Interviewer: The target is a DUF2268 domain-containing protein: MKVSIAHEYHHSVWTEEYFDPEEPVTVLDNLIFEGKAVMFEKLVYPDYSYIPINRSHILTFWEMIEDDLYKADLERSLEIITGAGNLPYLYGYSEGYKMVESYLNKHPNLTPEEWLGISEDVIFEEGDYLSNY

The starting design is an 89-residue minibinder: RRRRRRLLARLASGGGPPSGAGFRLARRILRQTDDPEKIASLLRDIISTFREGLEALKGSPDPAQAREQAEFLEEEIEALEEILEEVLA

Structure prediction before any mutation:
């Protein structure tokens, strides 16, 4: 089971087309994509999970990135995810995970196969993550 | 361009547990640009950030957690450096 689910997630991510000019990849998309990966890793490989999740919602860090969320900006996405500059280390991994978690808390019966396929906009908006800031 | 496709094929063939954050970040870069100078610049930026994380862990008040995070970062840096070498080859 765990190997099969991991293989399907890895295959889905890997076989996605390189370029889709009709769907620009925003900072928010990248955050939630990494958040899905972290959530999946913690569920399937609990002994291998090493990404720290900060349970606090600190407005000053959020304000550093919130205006960038809908920009199609790969460099900014990578800075936020890894925590470059004045952001906490791995800030975007932690925030993306919490965005996905917020959605899953409202939909507790979804399987990984189901929530891995839910769009980033639905995850963010219907998870009501912004209410934390 | 031919290097990019070879790298993507290598990353796809690495079955088993999910590759670490380094491989995922590298795949994201390779899916969005085929310019080897841009790819290398982004990989170096990530490696630099992870190395800063290793230095910060030396001051951690929780040594068991710091050791786990350092092992993660060392593995991710090594993976990213291998990919960077292939990009520059």
């Amino acid at each position: 089971m765990k190997v099969s689910i991991a293989h399907e997630y890895h295959h889905s991510v890997w076989t996605e087309e390189y370029f889709d000019p009709e769907e620009p990849v925003t900072v928010l998309d990248n955050l939630i994509f990494e958040g899905k990966a972290v959530m999946f890793e913690k569920l399937v490989y609990p002994d291998y999970s090493y990404i720290p999740i900060n349970r606090s919602h600190i407005l000053t860090f959020w304000e550093m990135i919130e205006d960038d969320l809908y920009k199609a900006d790969l460099e900014r996405s990578l800075e936020i995810i890894t925590g470059a500059g004045n952001l906490p280390y791995l800030y975007g991994y932690s925030e993306g995970y919490k965005m996905v978690e917020s959605y899953l808390n409202k939909h507790p019966n979804l399987t990984p196969e189901e929530w891995l396929g839910i769009s980033e906009d639905v995850i963010f908006e219907e998870g009501d993550y912004l209410s934390n800031y | 361009r031919r290097r990019r496709r070879r790298l993507l094929a290598r990353l796809a063939s690495g079955g088993g547990p999910p590759s670490g954050a380094g491989f995922r970040l590298a795949r994201r870069i390779l899916r969005q640009t085929d310019d080897p100078e841009k790819i290398a610049s982004l990989l170096r930026d990530i490696i630099s950030t992870f190395r800063e994380g290793l230095e910060a862990l030396k001051g951690s008040p929780d040594p068991a957690q710091a050791r786990e995070q350092a092992e993660f970062l060392e593995e991710e840096i090594e993976a990213l450096e291998e990919i960077l070498e292939e990009v520059l080859a």

How does it sit?

Designer: Every structure and binding effect here is inferred by computation rather than observed. The binder has four helices. Its L25, I29, L42, I46 and F50 cover a largely hydrophobic patch around target L74, L78 and T82. Binder R24 forms salt bridges with target E34 and E41, while helix 4 reaches target Y50 and Y89.

Interviewer: Does L25G with R31K reduce affinity?

Designer: Yes, predicted affinity falls sharply. In helix 2, L25 rested on target L78, while R31 touched target Y18 and hydrogen-bonded to the backbone of target E16. The variant has no reliable pose. Glycine may both remove packing and loosen the helix, though neither mutation is isolated.

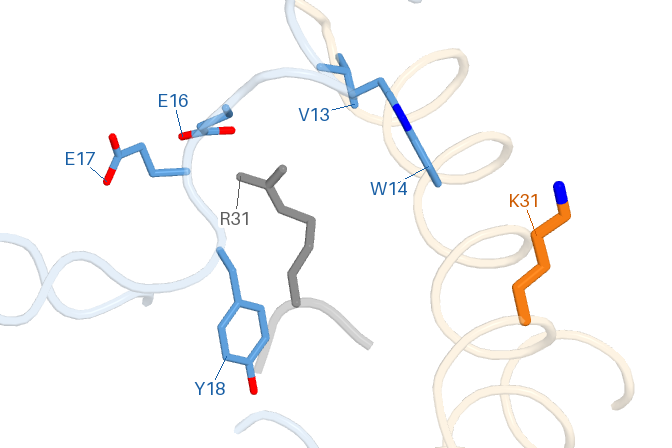
R31K on the earlier pose near target W14, E16 and Y18, with the old side chain gray, the new one orange and target residues blue. Here and below, any dashes link polar atoms that lie close in one sampled model; the text goes by what most predictions agree on, which may be fewer bonds.

Interviewer: How would binding shift with A9S and E76L?

Designer: It would likely weaken. Position 9 in helix 1 has no lasting contact either way. In helix 4, E76 grazed target Y50, whereas leucine meets target E8 in a different pose. Trading charge for a hydrophobic group may encourage a poorer arrangement.

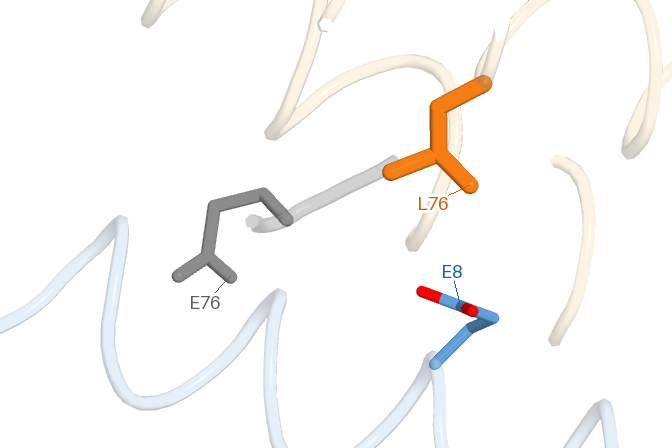
E76L near target E8, with the old binder laid onto the new pose.

Interviewer: Is the binder improved by A12E and I46V?

Designer: It appears so in the predictions, and both carry forward. Position 12 in helix 1 still touches target W14, and the smaller valine in helix 3 keeps target L78 and T82. Those unchanged partners don't explain the gain.

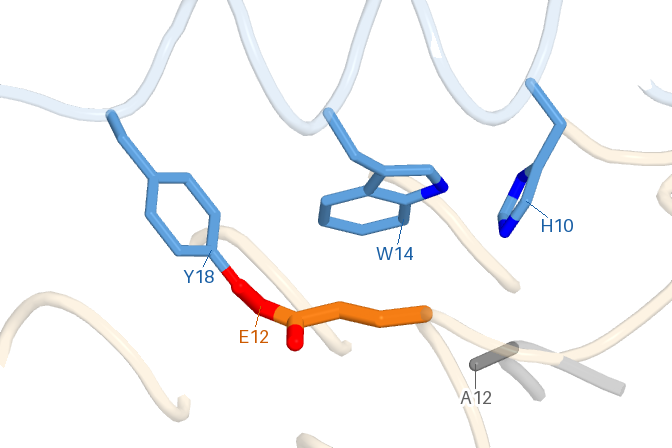
A12E beside target H10, W14 and Y18.

Interviewer: Do I29M and F50I weaken or strengthen the grip?

Designer: They are predicted to weaken it greatly. I29 in helix 2 lay against target L78, and F50 in helix 3 against target T82. No dependable pose remains. Both replacements are hydrophobic, which suggests that shape matters in at least one position.

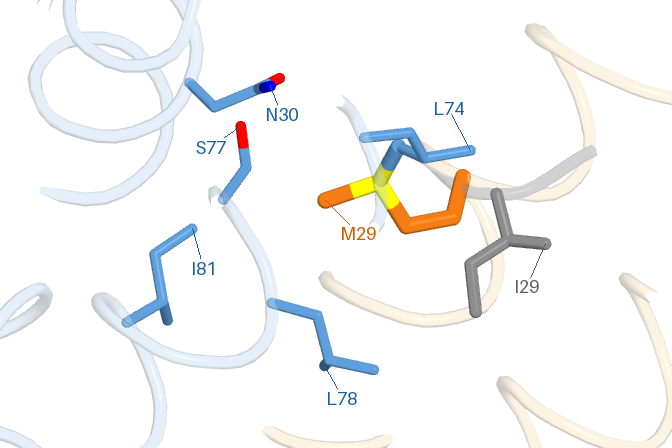
I29M among target N30, L74, L78 and I81.

Interviewer: I29E with V46P: good idea or bad for binding?

Designer: Bad; computed binding drops steeply. Both old residues touched target L78, and the variant cannot be placed with confidence. A charge beside that leucine and a proline within helix 3 are each plausible causes.

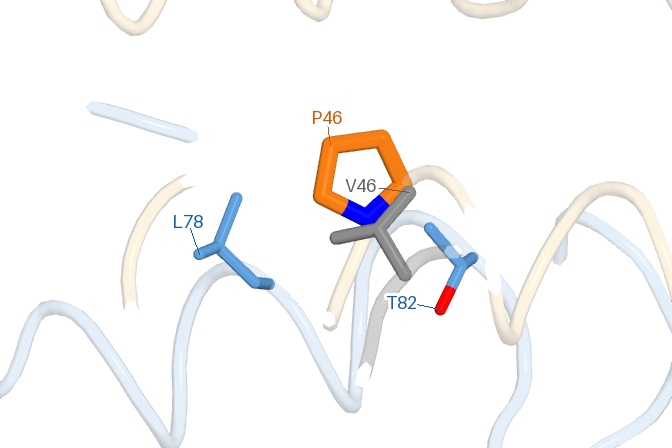
V46P on the earlier pose, beside target L78 and T82.

Interviewer: Do S13L and F23Y lower affinity?

Designer: No, modelled affinity seems steady. Neither position, in helices 1 and 2 respectively, engages the target consistently before or after, which probably explains the tolerance.

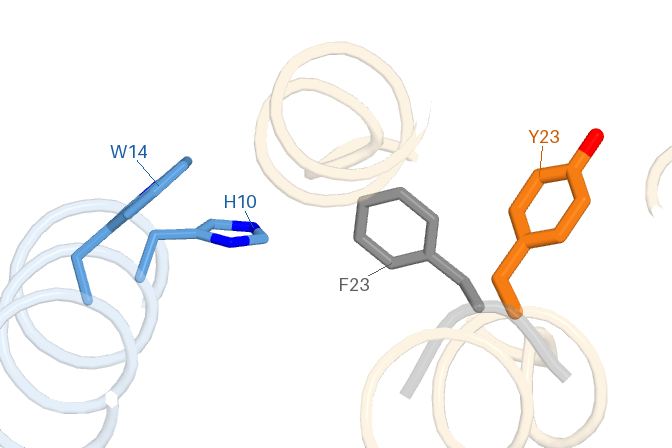
F23Y with target H10 and W14.

Interviewer: What happens to binding with G53H and Q69R?

Designer: It is predicted to strengthen greatly, making this the best design so far. G53 in helix 3 had no stable contact; histidine hydrogen-bonds to the backbone of target T82 and G83 and lies against target Y89. In helix 4, Q69 brushed target Y50 and P52, while arginine also reaches Y89. Better coverage of that target loop may help, but the pose shifts and the mutations arrive together.

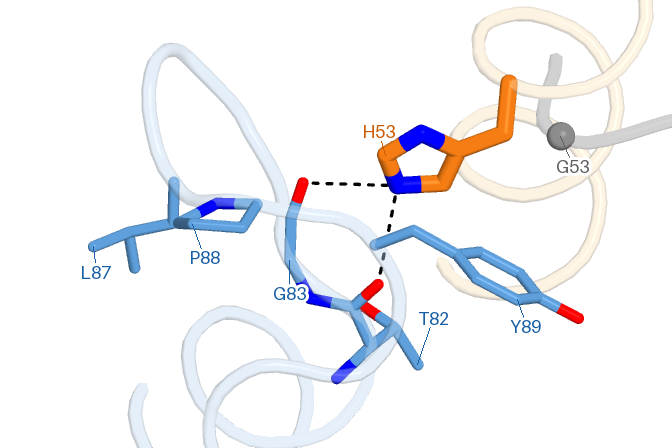
G53H beside target T82, G83 and Y89.

Interviewer: Do L25M and R28K improve on that?

Designer: Apparently not; predicted binding is similar. M25 keeps target L78, I81 and Y93 and adds E34 and T82. K28, also in helix 2, retains the salt bridge to target E34 and hydrogen-bonds to target N30. Losses elsewhere, including binder R24's bridge to E34, may offset this.

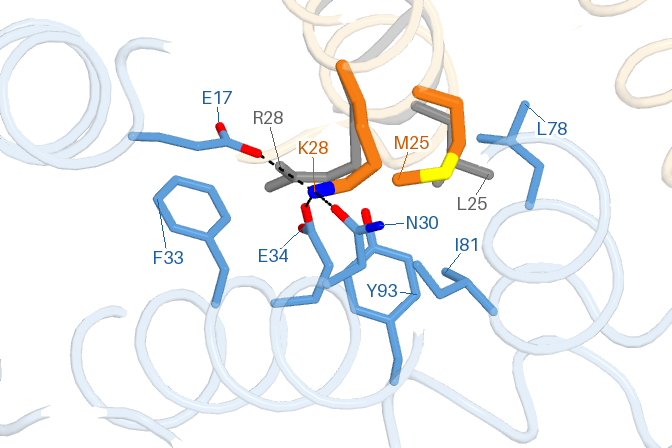
R28K and L25M among target N30, E34, L78 and Y93.

Interviewer: Would P17K and R31N loosen or tighten the hold?

Designer: Neither; the expected hold is essentially unchanged. The loop's P17 sat against target Y45 and Y48, while lysine only skims Y48. R31 has no persistent contact in the best design so far, and asparagine picks up target Y18, perhaps compensating.

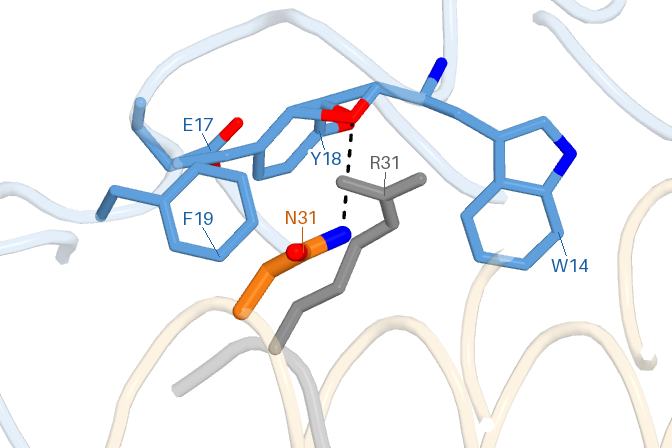
R31N near target W14, E17 and Y18.

Interviewer: E12Y and R31I: helpful or harmful?

Designer: Neither, really; computed binding holds. Both positions are by now free of regular contacts. Tyrosine reaches target H10 and W14, and isoleucine meets target Y18 as the pose shifts. Extra packing on these rings brings no evident benefit.

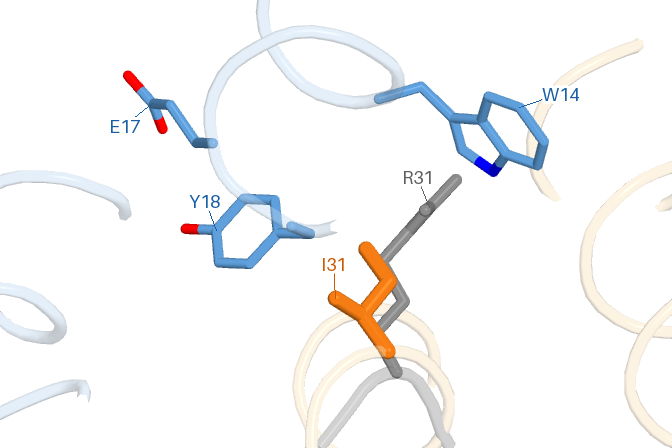
R31I beside target W14, E17 and Y18.

Interviewer: Does R31D with F72V cost affinity?

Designer: No, predicted affinity stays level. Aspartate gains a hydrogen bond to target H11 and touches W14, while shrinking F72 in helix 4 gives up target Y50. These may cancel, or both may matter little.

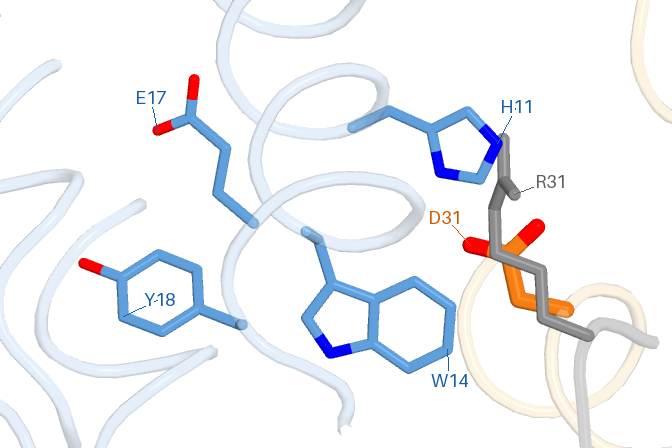
R31D near target H11, W14 and Y18.

Interviewer: How would binding respond to S19D and V46A?

Designer: It would probably not shift. Loop residue 19 loses a faint contact with target E41. Valine covered target L78 and T82, whereas alanine just grazes T82, so bulk at position 46 seems dispensable here.

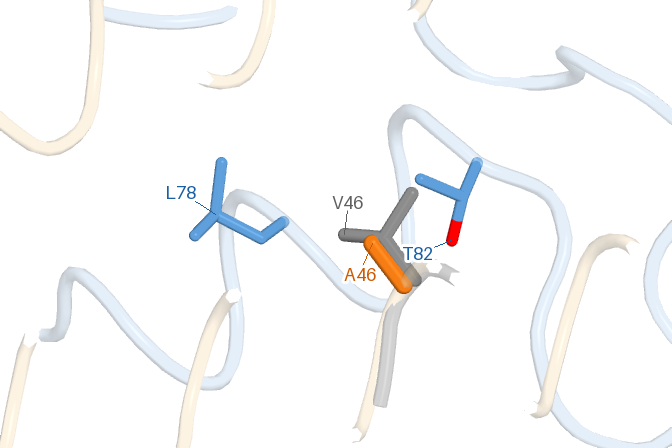
V46A beside target L78 and T82.

Interviewer: Is the binder better with R24D and R69G?

Designer: It appears not; modelled binding hardly changes. D24 gives up both salt bridges and sits near the like charge of target E34, but hydrogen-bonds to target Y93. G69 loses target Y89, while binder F50 gains target Y89 and L90. That may compensate, though the contacts don't fully explain such tolerance.

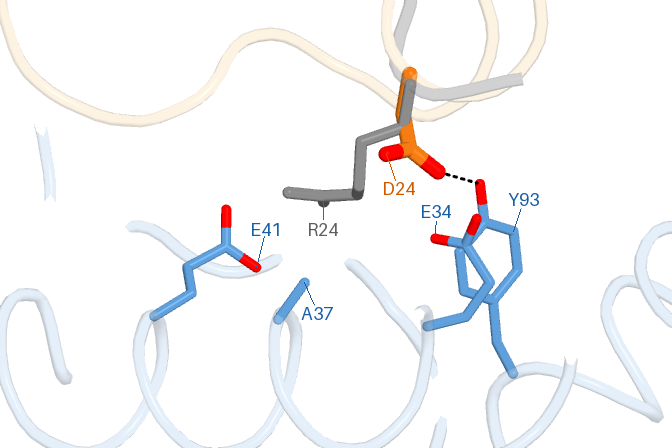
R24D among target E34, A37, E41 and Y93.

Interviewer: Do D45K and H53S weaken or strengthen the grip?

Designer: Neither, by prediction. In helix 3, lysine replaces a like-charge encounter with target E75 by a salt bridge. Serine keeps target Y89 but loses histidine's hydrogen bonds to the target backbone. The pose shifts, and a gain could be masking a loss.

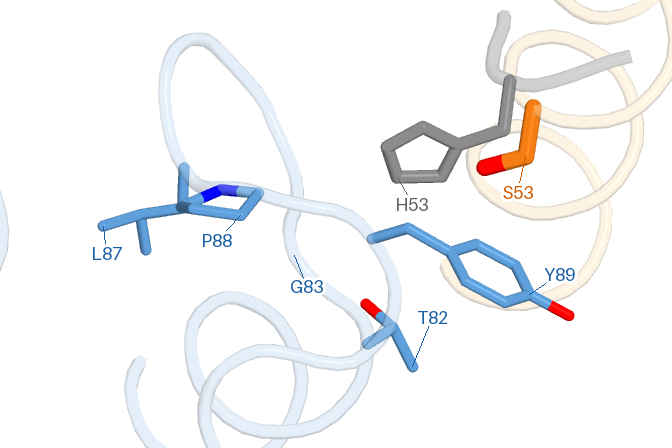
H53S near target T82, G83 and Y89.

Interviewer: A21M with R28M: good or bad for binding?

Designer: Good; predicted affinity rises, and this becomes the best design so far. In helix 2, M21 loses a backbone hydrogen bond to target Y93 but covers both Y93 and L90. M28 trades target F33 and the E34 salt bridge for packing against target N30, E34, L74 and I81. Flexible nonpolar chains may suit these partly hydrophobic surfaces, although the pose shifts and neither mutation earns sole credit.

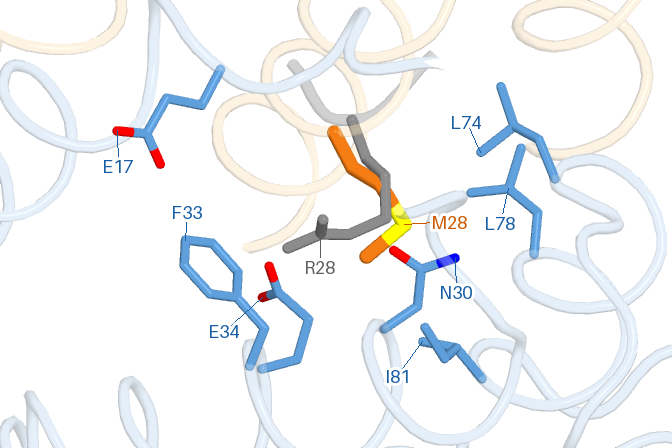
R28M among target N30, E34, L74 and I81.

Interviewer: Do G16D and R27I reduce affinity?

Designer: No, expected affinity is about the same. Loop residue 16 loses its backbone hydrogen bond to target Y45. In helix 2, R27 scarcely reached target H11, while isoleucine rests on target W14 in a shifted pose, possibly an even trade.

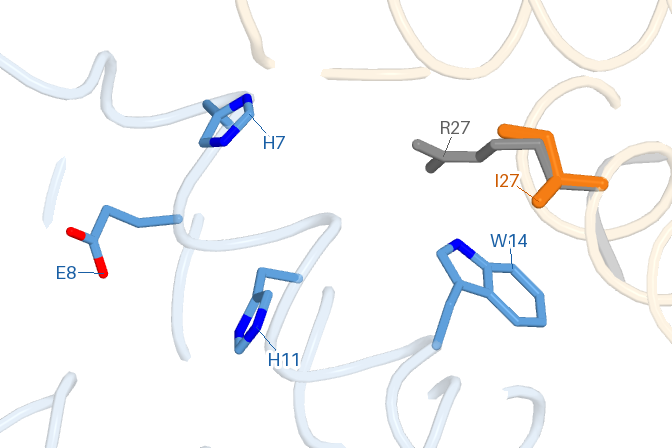
R27I near target H7, H11 and W14.

Interviewer: How would binding move with G16D and S60D?

Designer: It would probably stay put. The pose shifts and the bond to target Y45 disappears again, while loop position 60 has no settled contact either way. That bond therefore looks inessential.

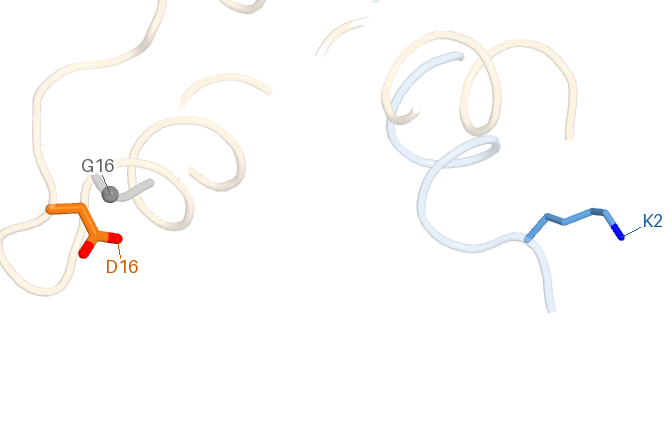
G16D with target K2.

Interviewer: Which design is best overall?

Designer: The one carrying A12E, I46V, G53H, Q69R, A21M and R28M, predicted to bind far better than the start, with a confidently modelled interface: RRRRRRLLARLESGGGPPSGMGFRLARMILRQTDDPEKIASLLRDVISTFREHLEALKGSPDPAQARERAEFLEEEIEALEEILEEVLA

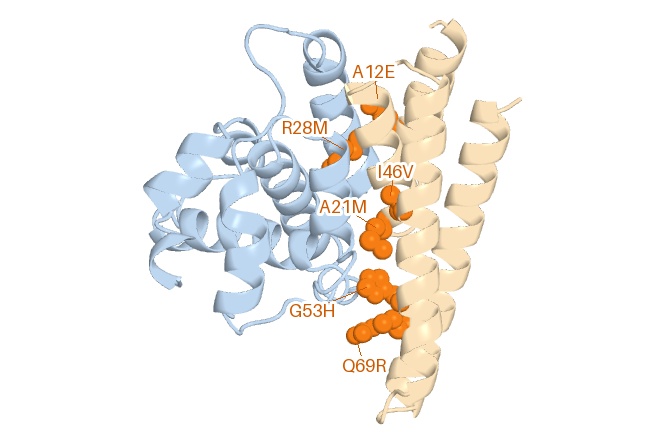
The final complex, with the target pale blue, the binder pale orange and side chains that differ from the start as orange spheres.

Interviewer: What does this target want from a binder?

Designer: The predictions favor nonpolar coverage of target L74, L78, I81 and T82, supplied by binder M28, I29, L42, V46 and F50, with binder M21 and L25 against target Y93. They also favor reaching the target loop around G83 and Y89, here through a hydrogen-bonding histidine at binder position 53 and a long side chain at 69, though each is replaceable in a paired variant.

Salt bridges appear less decisive, and extra contacts near target W14 and Y18 bring no clear gain. The predictions argue against glycine at binder position 25, charge at 29, proline at 46, and reshaping I29 and F50 together, bearing in mind that each warning comes from a pair of mutations.